Design review of a nanobody against a halobacterial ParB/Sulfiredoxin domain-containing protein

A helical proline is the landmark of this site on the ParB/Sulfiredoxin domain-containing protein from Halobacteria. The starting nanobody meets it with CDR1, CDR3 and framework side chains. All structures and binding effects described here are computed, and none is measured.

Target sequence: MSRIDASSDSPISESPPLERRLPVRVPEERVLRDWLAREIERNAGVVDSGTVPTNATALLDALLSAKPGAAAFLWREQPIRWYRLVLDRDRFVALRPVDGPDDLLWRDVSTDGTLFGVAERVHTEGIDPLDAAGIDAEAIRTYRDELAAGTRFDPLIVRTRRGATPWFVADGNHRATAAALHALETGRYDPMPAYVAVTANPVLEPIVDRARGLLQRLAGRSIGRCGRRGP

Starting nanobody: QVQLQESGGGLVQAGGSLRLSCAGSGRFNGVYLTAWFRQAPGKEREFVSSIELSDGDTVYRDSVKGRFTIARDNAANAVYLQMNSLKPEDTAVYYCAADSSNNDRNYWGQGTQVTVSS

The two are predicted to dock like this:
Amino acid sequence: MSRIDASSDSPISESPPLERRLPVRVPEERVLRDWLAREIERNAGVVDSGTVPTNATALLDALLSAKPGAAAFLWREQPIRWYRLVLDRDRFVALRPVDGPDDLLWRDVSTDGTLFGVAERVHTEGIDPLDAAGIDAEAIRTYRDELAAGTRFDPLIVRTRRGATPWFVADGNHRATAAALHALETGRYDPMPAYVAVTANPVLEPIVDRARGLLQRLAGRSIGRCGRRGP
Amino acid sequence: QVQLQESGGGLVQAGGSLRLSCAGSGRFNGVYLTAWFRQAPGKEREFVSSIELSDGDTVYRDSVKGRFTIARDNAANAVYLQMNSLKPEDTAVYYCAADSSNNDRNYWGQGTQVTVSS
């Protein structure tokens, strides 16, 4: 009898998070400053002065210069509500790469369209499928080695429309894939921090508007019936 | 590995028009966004406009909205910036940039000079 025959277990346990699990609403400026500061650390010369600008317009220009595709939604998708949180295992394994052109290869190399599925493929087949696709597999190995050495990652930048699943990684595909690979290799997921941008959902807006109207009518009916003028 | 070549800059009088071109070559698969930036002498580089290549969604800096139009040429590996109603404050070197999610890096062209005389 094989040692693996009797198991339908979850192969990956979850370590206790090092920070709060509950989402914390954060100001957009704080997210952008933190994001740009990390880009400056990774790529000297991203900002000519080597420091994060204090002017909000200059901050946005610098971030767009560093990550034009990843940050472009900041102009397009207002208003945005930002949250800092840690990704539990179920959310993390469901993360998808950013939506993009038809030839975006992260989806094609994945076993199931997720970044975790990319890591599953690397885990079983090595880096050759990623190299053939033109994904920087060396960056993934470098980040994986940093995790194994105890380095903690900067938060992922994650996007979602209100109420929607799955969530999408706007910035951090290589880091997320490396964390997934590390979890597959060790059997243990260390919760990843994220900034989550929550934007309006056009599919849900008519439903939300109807529900809000109903709640307003119920509140108005209750107020009129109860005479709630006292407090 | 992605190479970008800008063209179409020049000298024009205020109120005039220019069309900038950004032609891409090399390993262009995985590029999902092309953008224009500009830098005037003594100033920081600033974002001008971008286009997502999958769905054609566009973004414009407020100061150019309504005057500049970014578009792609489906037949060529190229993106254009049509600049109308030009003003002296539009004078700058214009750079094309491309963002690729495959390699977590962006690519830049050499720049093309636009000079708007009063």

That proline is target Pro68. Numbering runs sequentially along each chain and follows no antibody scheme. Every change is made in the binder, on the best design so far, called the incumbent.

Mutant 1. Ala35Val alters a CDR1 residue that grazes target Pro68, and Ser54Tyr a CDR2 residue resting on target Gly100 and Pro101. The pair yields a binder predicted to grip about as firmly as the incumbent, and is not kept. Both new side chains retain those contacts, while binder Leu33 and Asp99 slip off target Pro68. The added bulk apparently finds nothing more to cover.

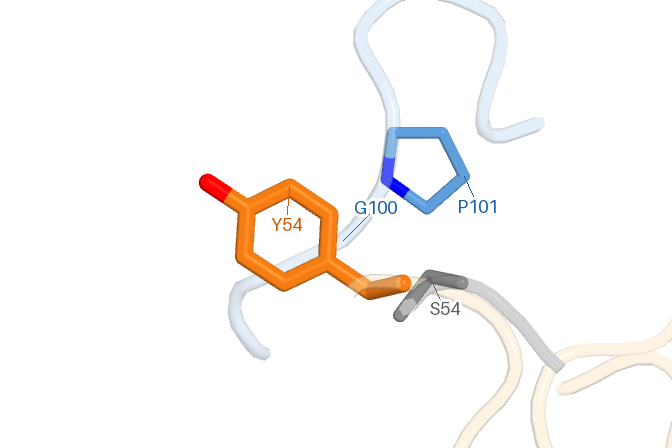
Ser54Tyr beside target Gly100 and Pro101, with the old side chain gray, the new one orange and target residues blue. The close-ups each come from a single predicted structure, whose polar contacts are dashed; a bond that most other predictions lack is treated as absent in the text.

Mutant 2. Ser54Asp puts a charge where serine lies against target Gly100 and Pro101. For this variant, predicted affinity holds steady, and the incumbent stays. Aspartate touches the same residues, suggesting that this contact does not depend on serine.

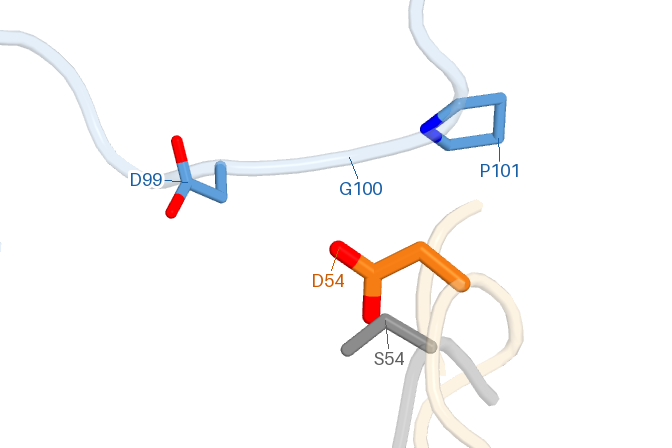
Ser54Asp with target Asp99, Gly100 and Pro101.

Mutant 3. Gly30Lys changes a CDR1 residue with no stable contact. Asp99Arg replaces a CDR3 residue that lies against target Pro68 and Gly69 and hydrogen-bonds to the backbone of Gly69 and Ala70. Computed affinity turns out far lower, and both are dropped. Binder Lys30 only brushes target Leu105, while binder Arg99 loses the hydrogen bonds and sits against target Lys67 and Pro68. Lost bonds and repulsion from the lysine are plausible causes, though neither change is tested alone.

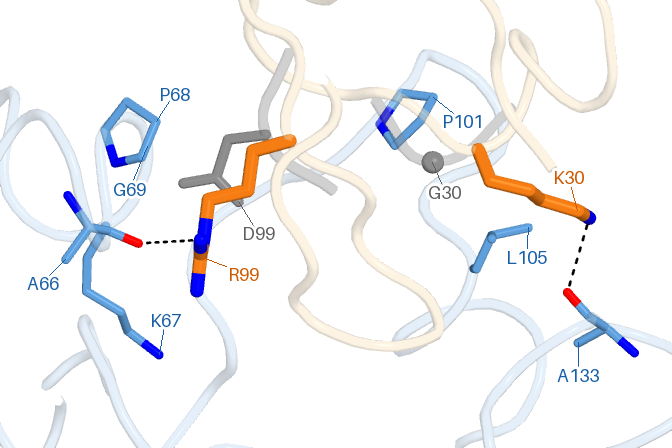
Asp99Arg and Gly30Lys with target Lys67, Pro68, Gly69 and Leu105.

Mutant 4. Gly30Ala, at the contact-free position, accompanies Tyr32His in CDR1 and Asn102Arg in CDR3. The tyrosine touches target Gly69 and Pro101 and bonds to the Ala70 backbone. The asparagine rests on target Ile135, its backbone bonding to Asp136 and His174. After these changes, the binder is predicted to bind much as before, so none is kept. Histidine retains only target Gly69, and arginine moves to target Leu105. The lost contacts may be dispensable, or offset by the new one.

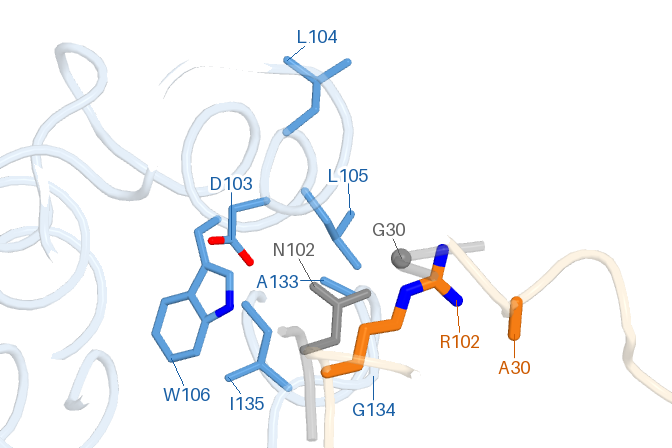
Asn102Arg and Gly30Ala with target Leu105, Trp106 and Ile135.

Mutant 5. Asn102Arg again replaces the asparagine on target Ile135, now with Asn106Arg in CDR3. Binder Asn106 touches target Pro68 and bonds to the backbone of Ser65 and Ala66. The model expects binding to fall sharply, and the incumbent stands. The binder cannot be placed reliably, so its contacts are unknown. Since mutant 4 tolerates Asn102Arg, suspicion falls on Asn106Arg or the combination.

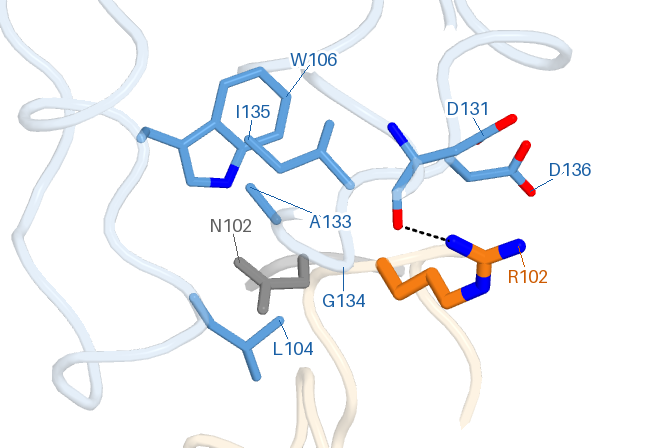
Asn102Arg with target Trp106, Gly134, Ile135 and Asp136.

Mutant 6. Tyr32Glu removes the ring lying on target Gly69 and Pro101, and Asp57Phe replaces a CDR2 acid resting against target Arg76. This yields a binder predicted to grip less firmly than the incumbent, and it is set aside. Binder Glu32 merely grazes target Leu104. Target Arg76 touches the new phenylalanine and gains a salt bridge to binder Asp55, but loses binder Val59. Reduced packing at binder position 32 may be responsible, although either change could contribute.

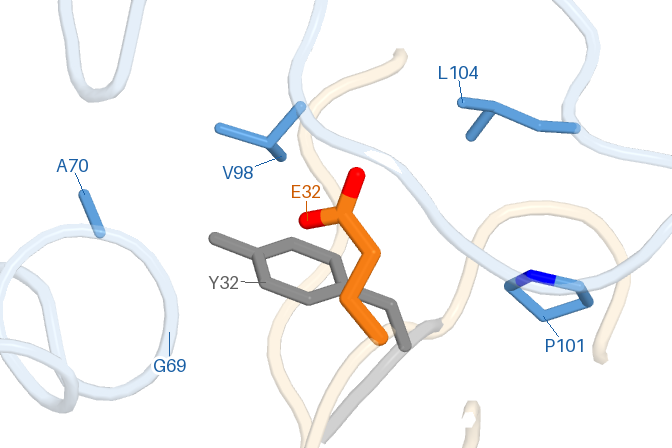
Tyr32Glu with target Gly69, Ala70, Pro101 and Leu104.

Mutant 7. Asn106Val removes the amide that bonds to the backbone of target Ser65 and Ala66 beside Pro68. For this variant, predicted affinity improves greatly, and it becomes the incumbent. Valine gives up the hydrogen bonds and stays against the proline. A compact nonpolar side chain probably suits that ring better than an amide, whose bonds may not repay the cost of shedding water.

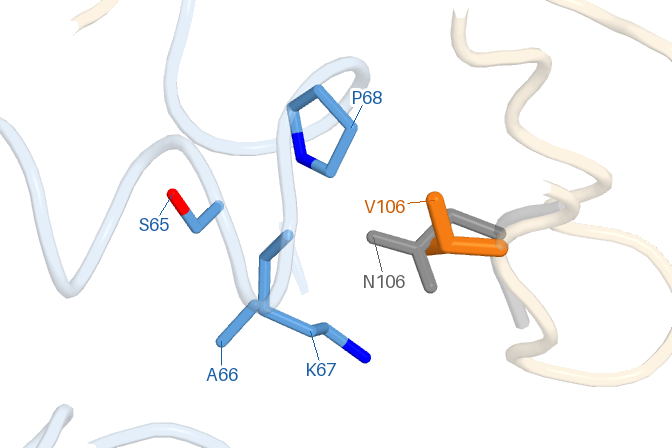
Asn106Val with target Ser65, Ala66, Lys67 and Pro68.

Mutant 8. Asn102Gly deletes a side chain that, in the new incumbent, lies on target Gly134 and Ile135 and bonds to the Ala133 backbone. Modelled affinity turns out essentially unchanged, and the change is not adopted. Glycine loses those contacts but preserves the backbone hydrogen bonds to target Asp136 and His174. The side chain therefore seems to add little.

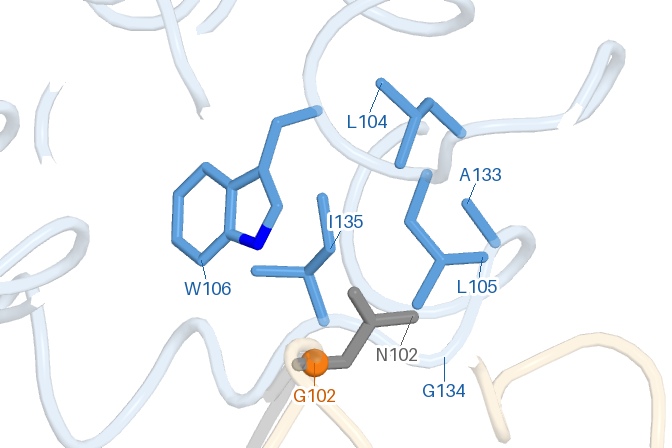
Asn102Gly with target Ala133, Gly134 and Ile135.

Mutant 9. Tyr32Ser replaces the ring now resting on target Gly69 and Val98. In CDR3, Ser101Trp and Asn103His replace residues that skim target His174 and, respectively, Trp106 and Asp136. After these changes, the binder is expected to bind far more loosely, and all are discarded. Binder Ser32 hardly reaches the target, Trp101 lies on target Val98, Asp99 and Leu104, and binder His103 bonds to the backbone of target Gly134. Losing the tyrosine or accommodating the tryptophan may outweigh these new contacts.

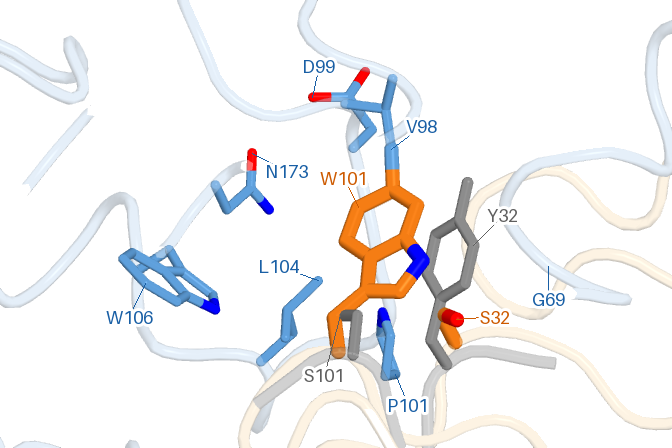
Ser101Trp and Tyr32Ser with target Gly69, Val98, Asp99 and Leu104.

Mutant 10. Leu33Val shortens a CDR1 residue lying on target Pro68 and Gly69, while Asn102Gly again removes the side chain at target Ala133 to Ile135. The model expects binding to rise, and both changes enter the incumbent. Valine rests on target Gly69 alone, and glycine keeps its backbone bonds. Because Asn102Gly is neutral by itself, the gain probably comes from Leu33Val or the pairing. A shorter side chain might seat more easily against the helix.

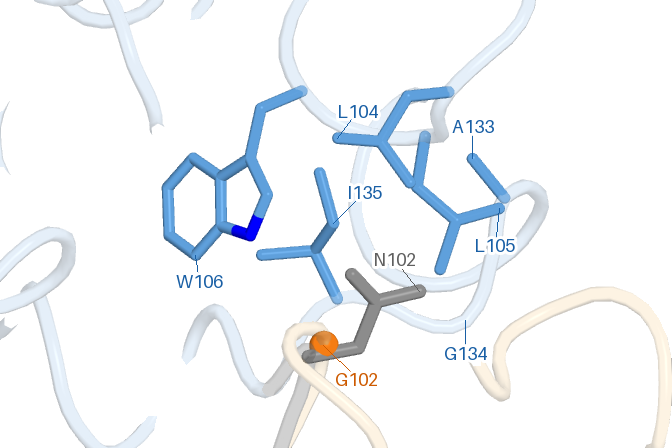
Asn102Gly with target Trp106, Ala133, Gly134 and Ile135.

Mutant 11. Asn29Ser changes a CDR1 residue without a lasting contact, and Ser101Pro replaces a serine now bonded to target Trp106 through both backbone and side chain. The pair yields a binder predicted to grip far less firmly than the incumbent, and is rejected. Binder Ser29 brushes target Asp103, and the new proline only skims target Leu104, Trp106 and His174. Binder Phe37 also leaves target Pro68. Losing these contacts without firm replacements may explain the drop, but neither change can be singled out.

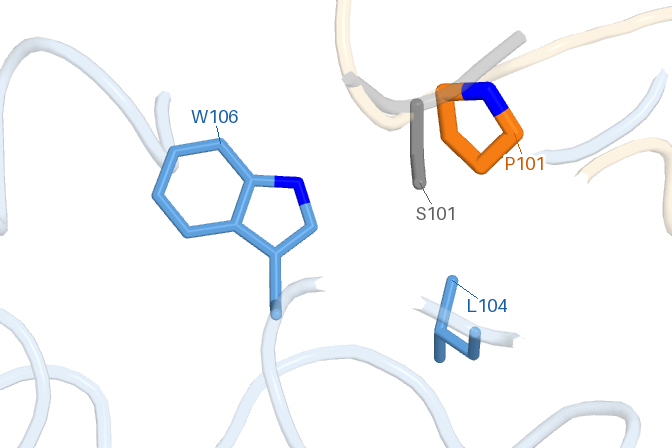
Ser101Pro with target Leu104 and Trp106.

Mutant 12. Arg27Phe replaces a CDR1 residue in faint contact with target Asp131, Ala132 and Gly134, and Ala35Val enlarges the residue grazing target Pro68. For this variant, predicted affinity declines steeply, leaving the incumbent in place. Phenylalanine finds no stable partner, valine presses on target Pro68, and binder Asp104 loses a hydrogen bond to target His174. Mutant 1 tolerates Ala35Val, so the cause may be the missing arginine, or a valine that fits this background less well.

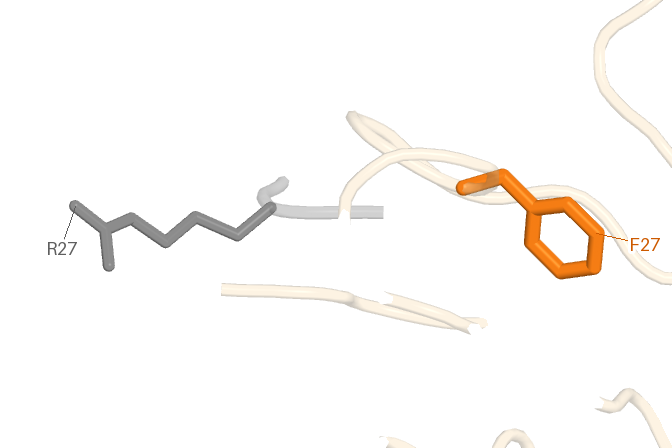
Arg27Phe, with the old binder laid onto the new pose and no target residue near enough to draw.

Mutant 13. Ser54Met lengthens the side chain resting on target Pro101. Computed affinity turns out lower, and serine stays. Methionine touches the same proline, and tyrosine and aspartate are tolerated here in the starting design, so the contacts do not explain the loss.

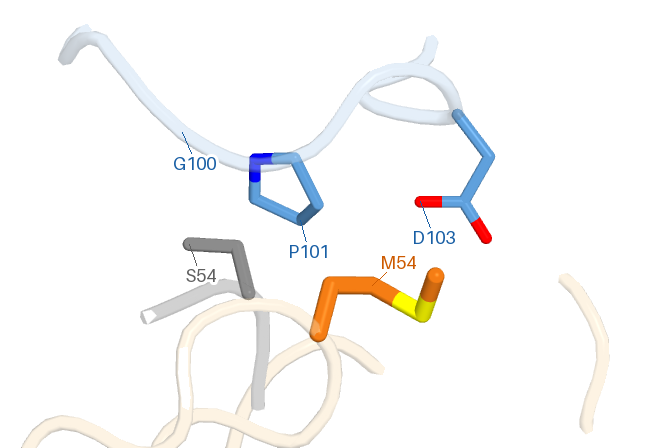
Ser54Met with target Gly100, Pro101 and Asp103.

Mutant 14. Glu52Arg reverses a CDR2 charge at the fringe of target Arg76, Asp99 and Gly100. Ser101Pro removes the serine bonded to target Trp106, and Asn103Leu replaces a residue skimming target Gly134, Asp136 and His174. After these changes, the binder is predicted to bind tighter, and all three are kept. Arginine has no persistent contact, leucine keeps the same light touches, and proline now rests on target Leu105. Binder Val33 gains target Pro68, while binder Tyr32 and Asp104 lose hydrogen bonds. New nonpolar packing may compensate, but no change is isolated. Given mutant 11, the effect of Ser101Pro may depend on its companions.

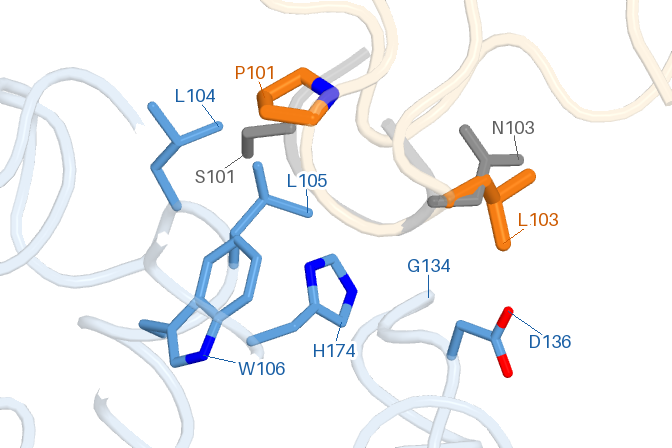
Ser101Pro and Asn103Leu with target Leu105, Trp106, Asp136 and His174.

Mutant 14 is the best design overall, with a confidently modelled interface and far better predicted binding than the start. It carries Leu33Val, Glu52Arg, Ser101Pro, Asn102Gly, Asn103Leu and Asn106Val.

Final nanobody: QVQLQESGGGLVQAGGSLRLSCAGSGRFNGVYVTAWFRQAPGKEREFVSSIRLSDGDTVYRDSVKGRFTIARDNAANAVYLQMNSLKPEDTAVYYCAADSPGLDRVYWGQGTQVTVSS

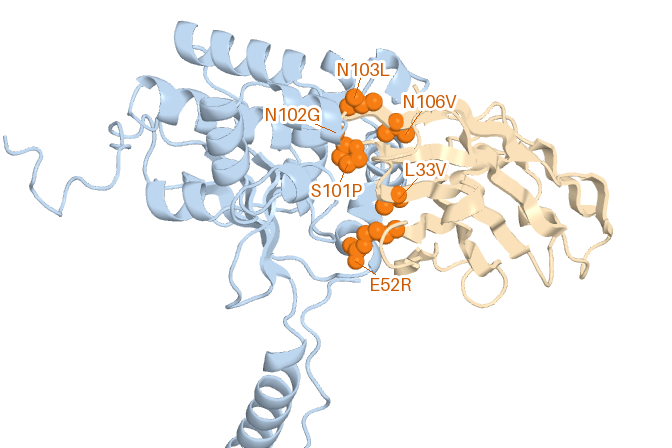
The final complex, with the target pale blue, the binder pale orange and side chains that differ from the start as orange spheres.

The predictions favor compact nonpolar side chains around target Pro68, most clearly valine at binder position 106 and probably also at 33. Nearby, they favor keeping binder Asp99, which bonds to the backbone of target Gly69, and a ring at binder position 32. Binder position 102 needs no side chain to bond to target Asp136 and His174, and serine suffices at binder position 54.

Much of the remaining modelled interface is never varied. Binder Phe37, Phe47 and Val59 cover the helical surface around target Leu64 and Trp75, while binder Arg61 and Asp104 form salt bridges with target Asp61 and Lys67, respectively.

The predictions disfavor methionine at binder position 54. On the weaker evidence of combined changes, they also argue against arginine at binder positions 99 or 106, serine or glutamate at 32, and phenylalanine at 27.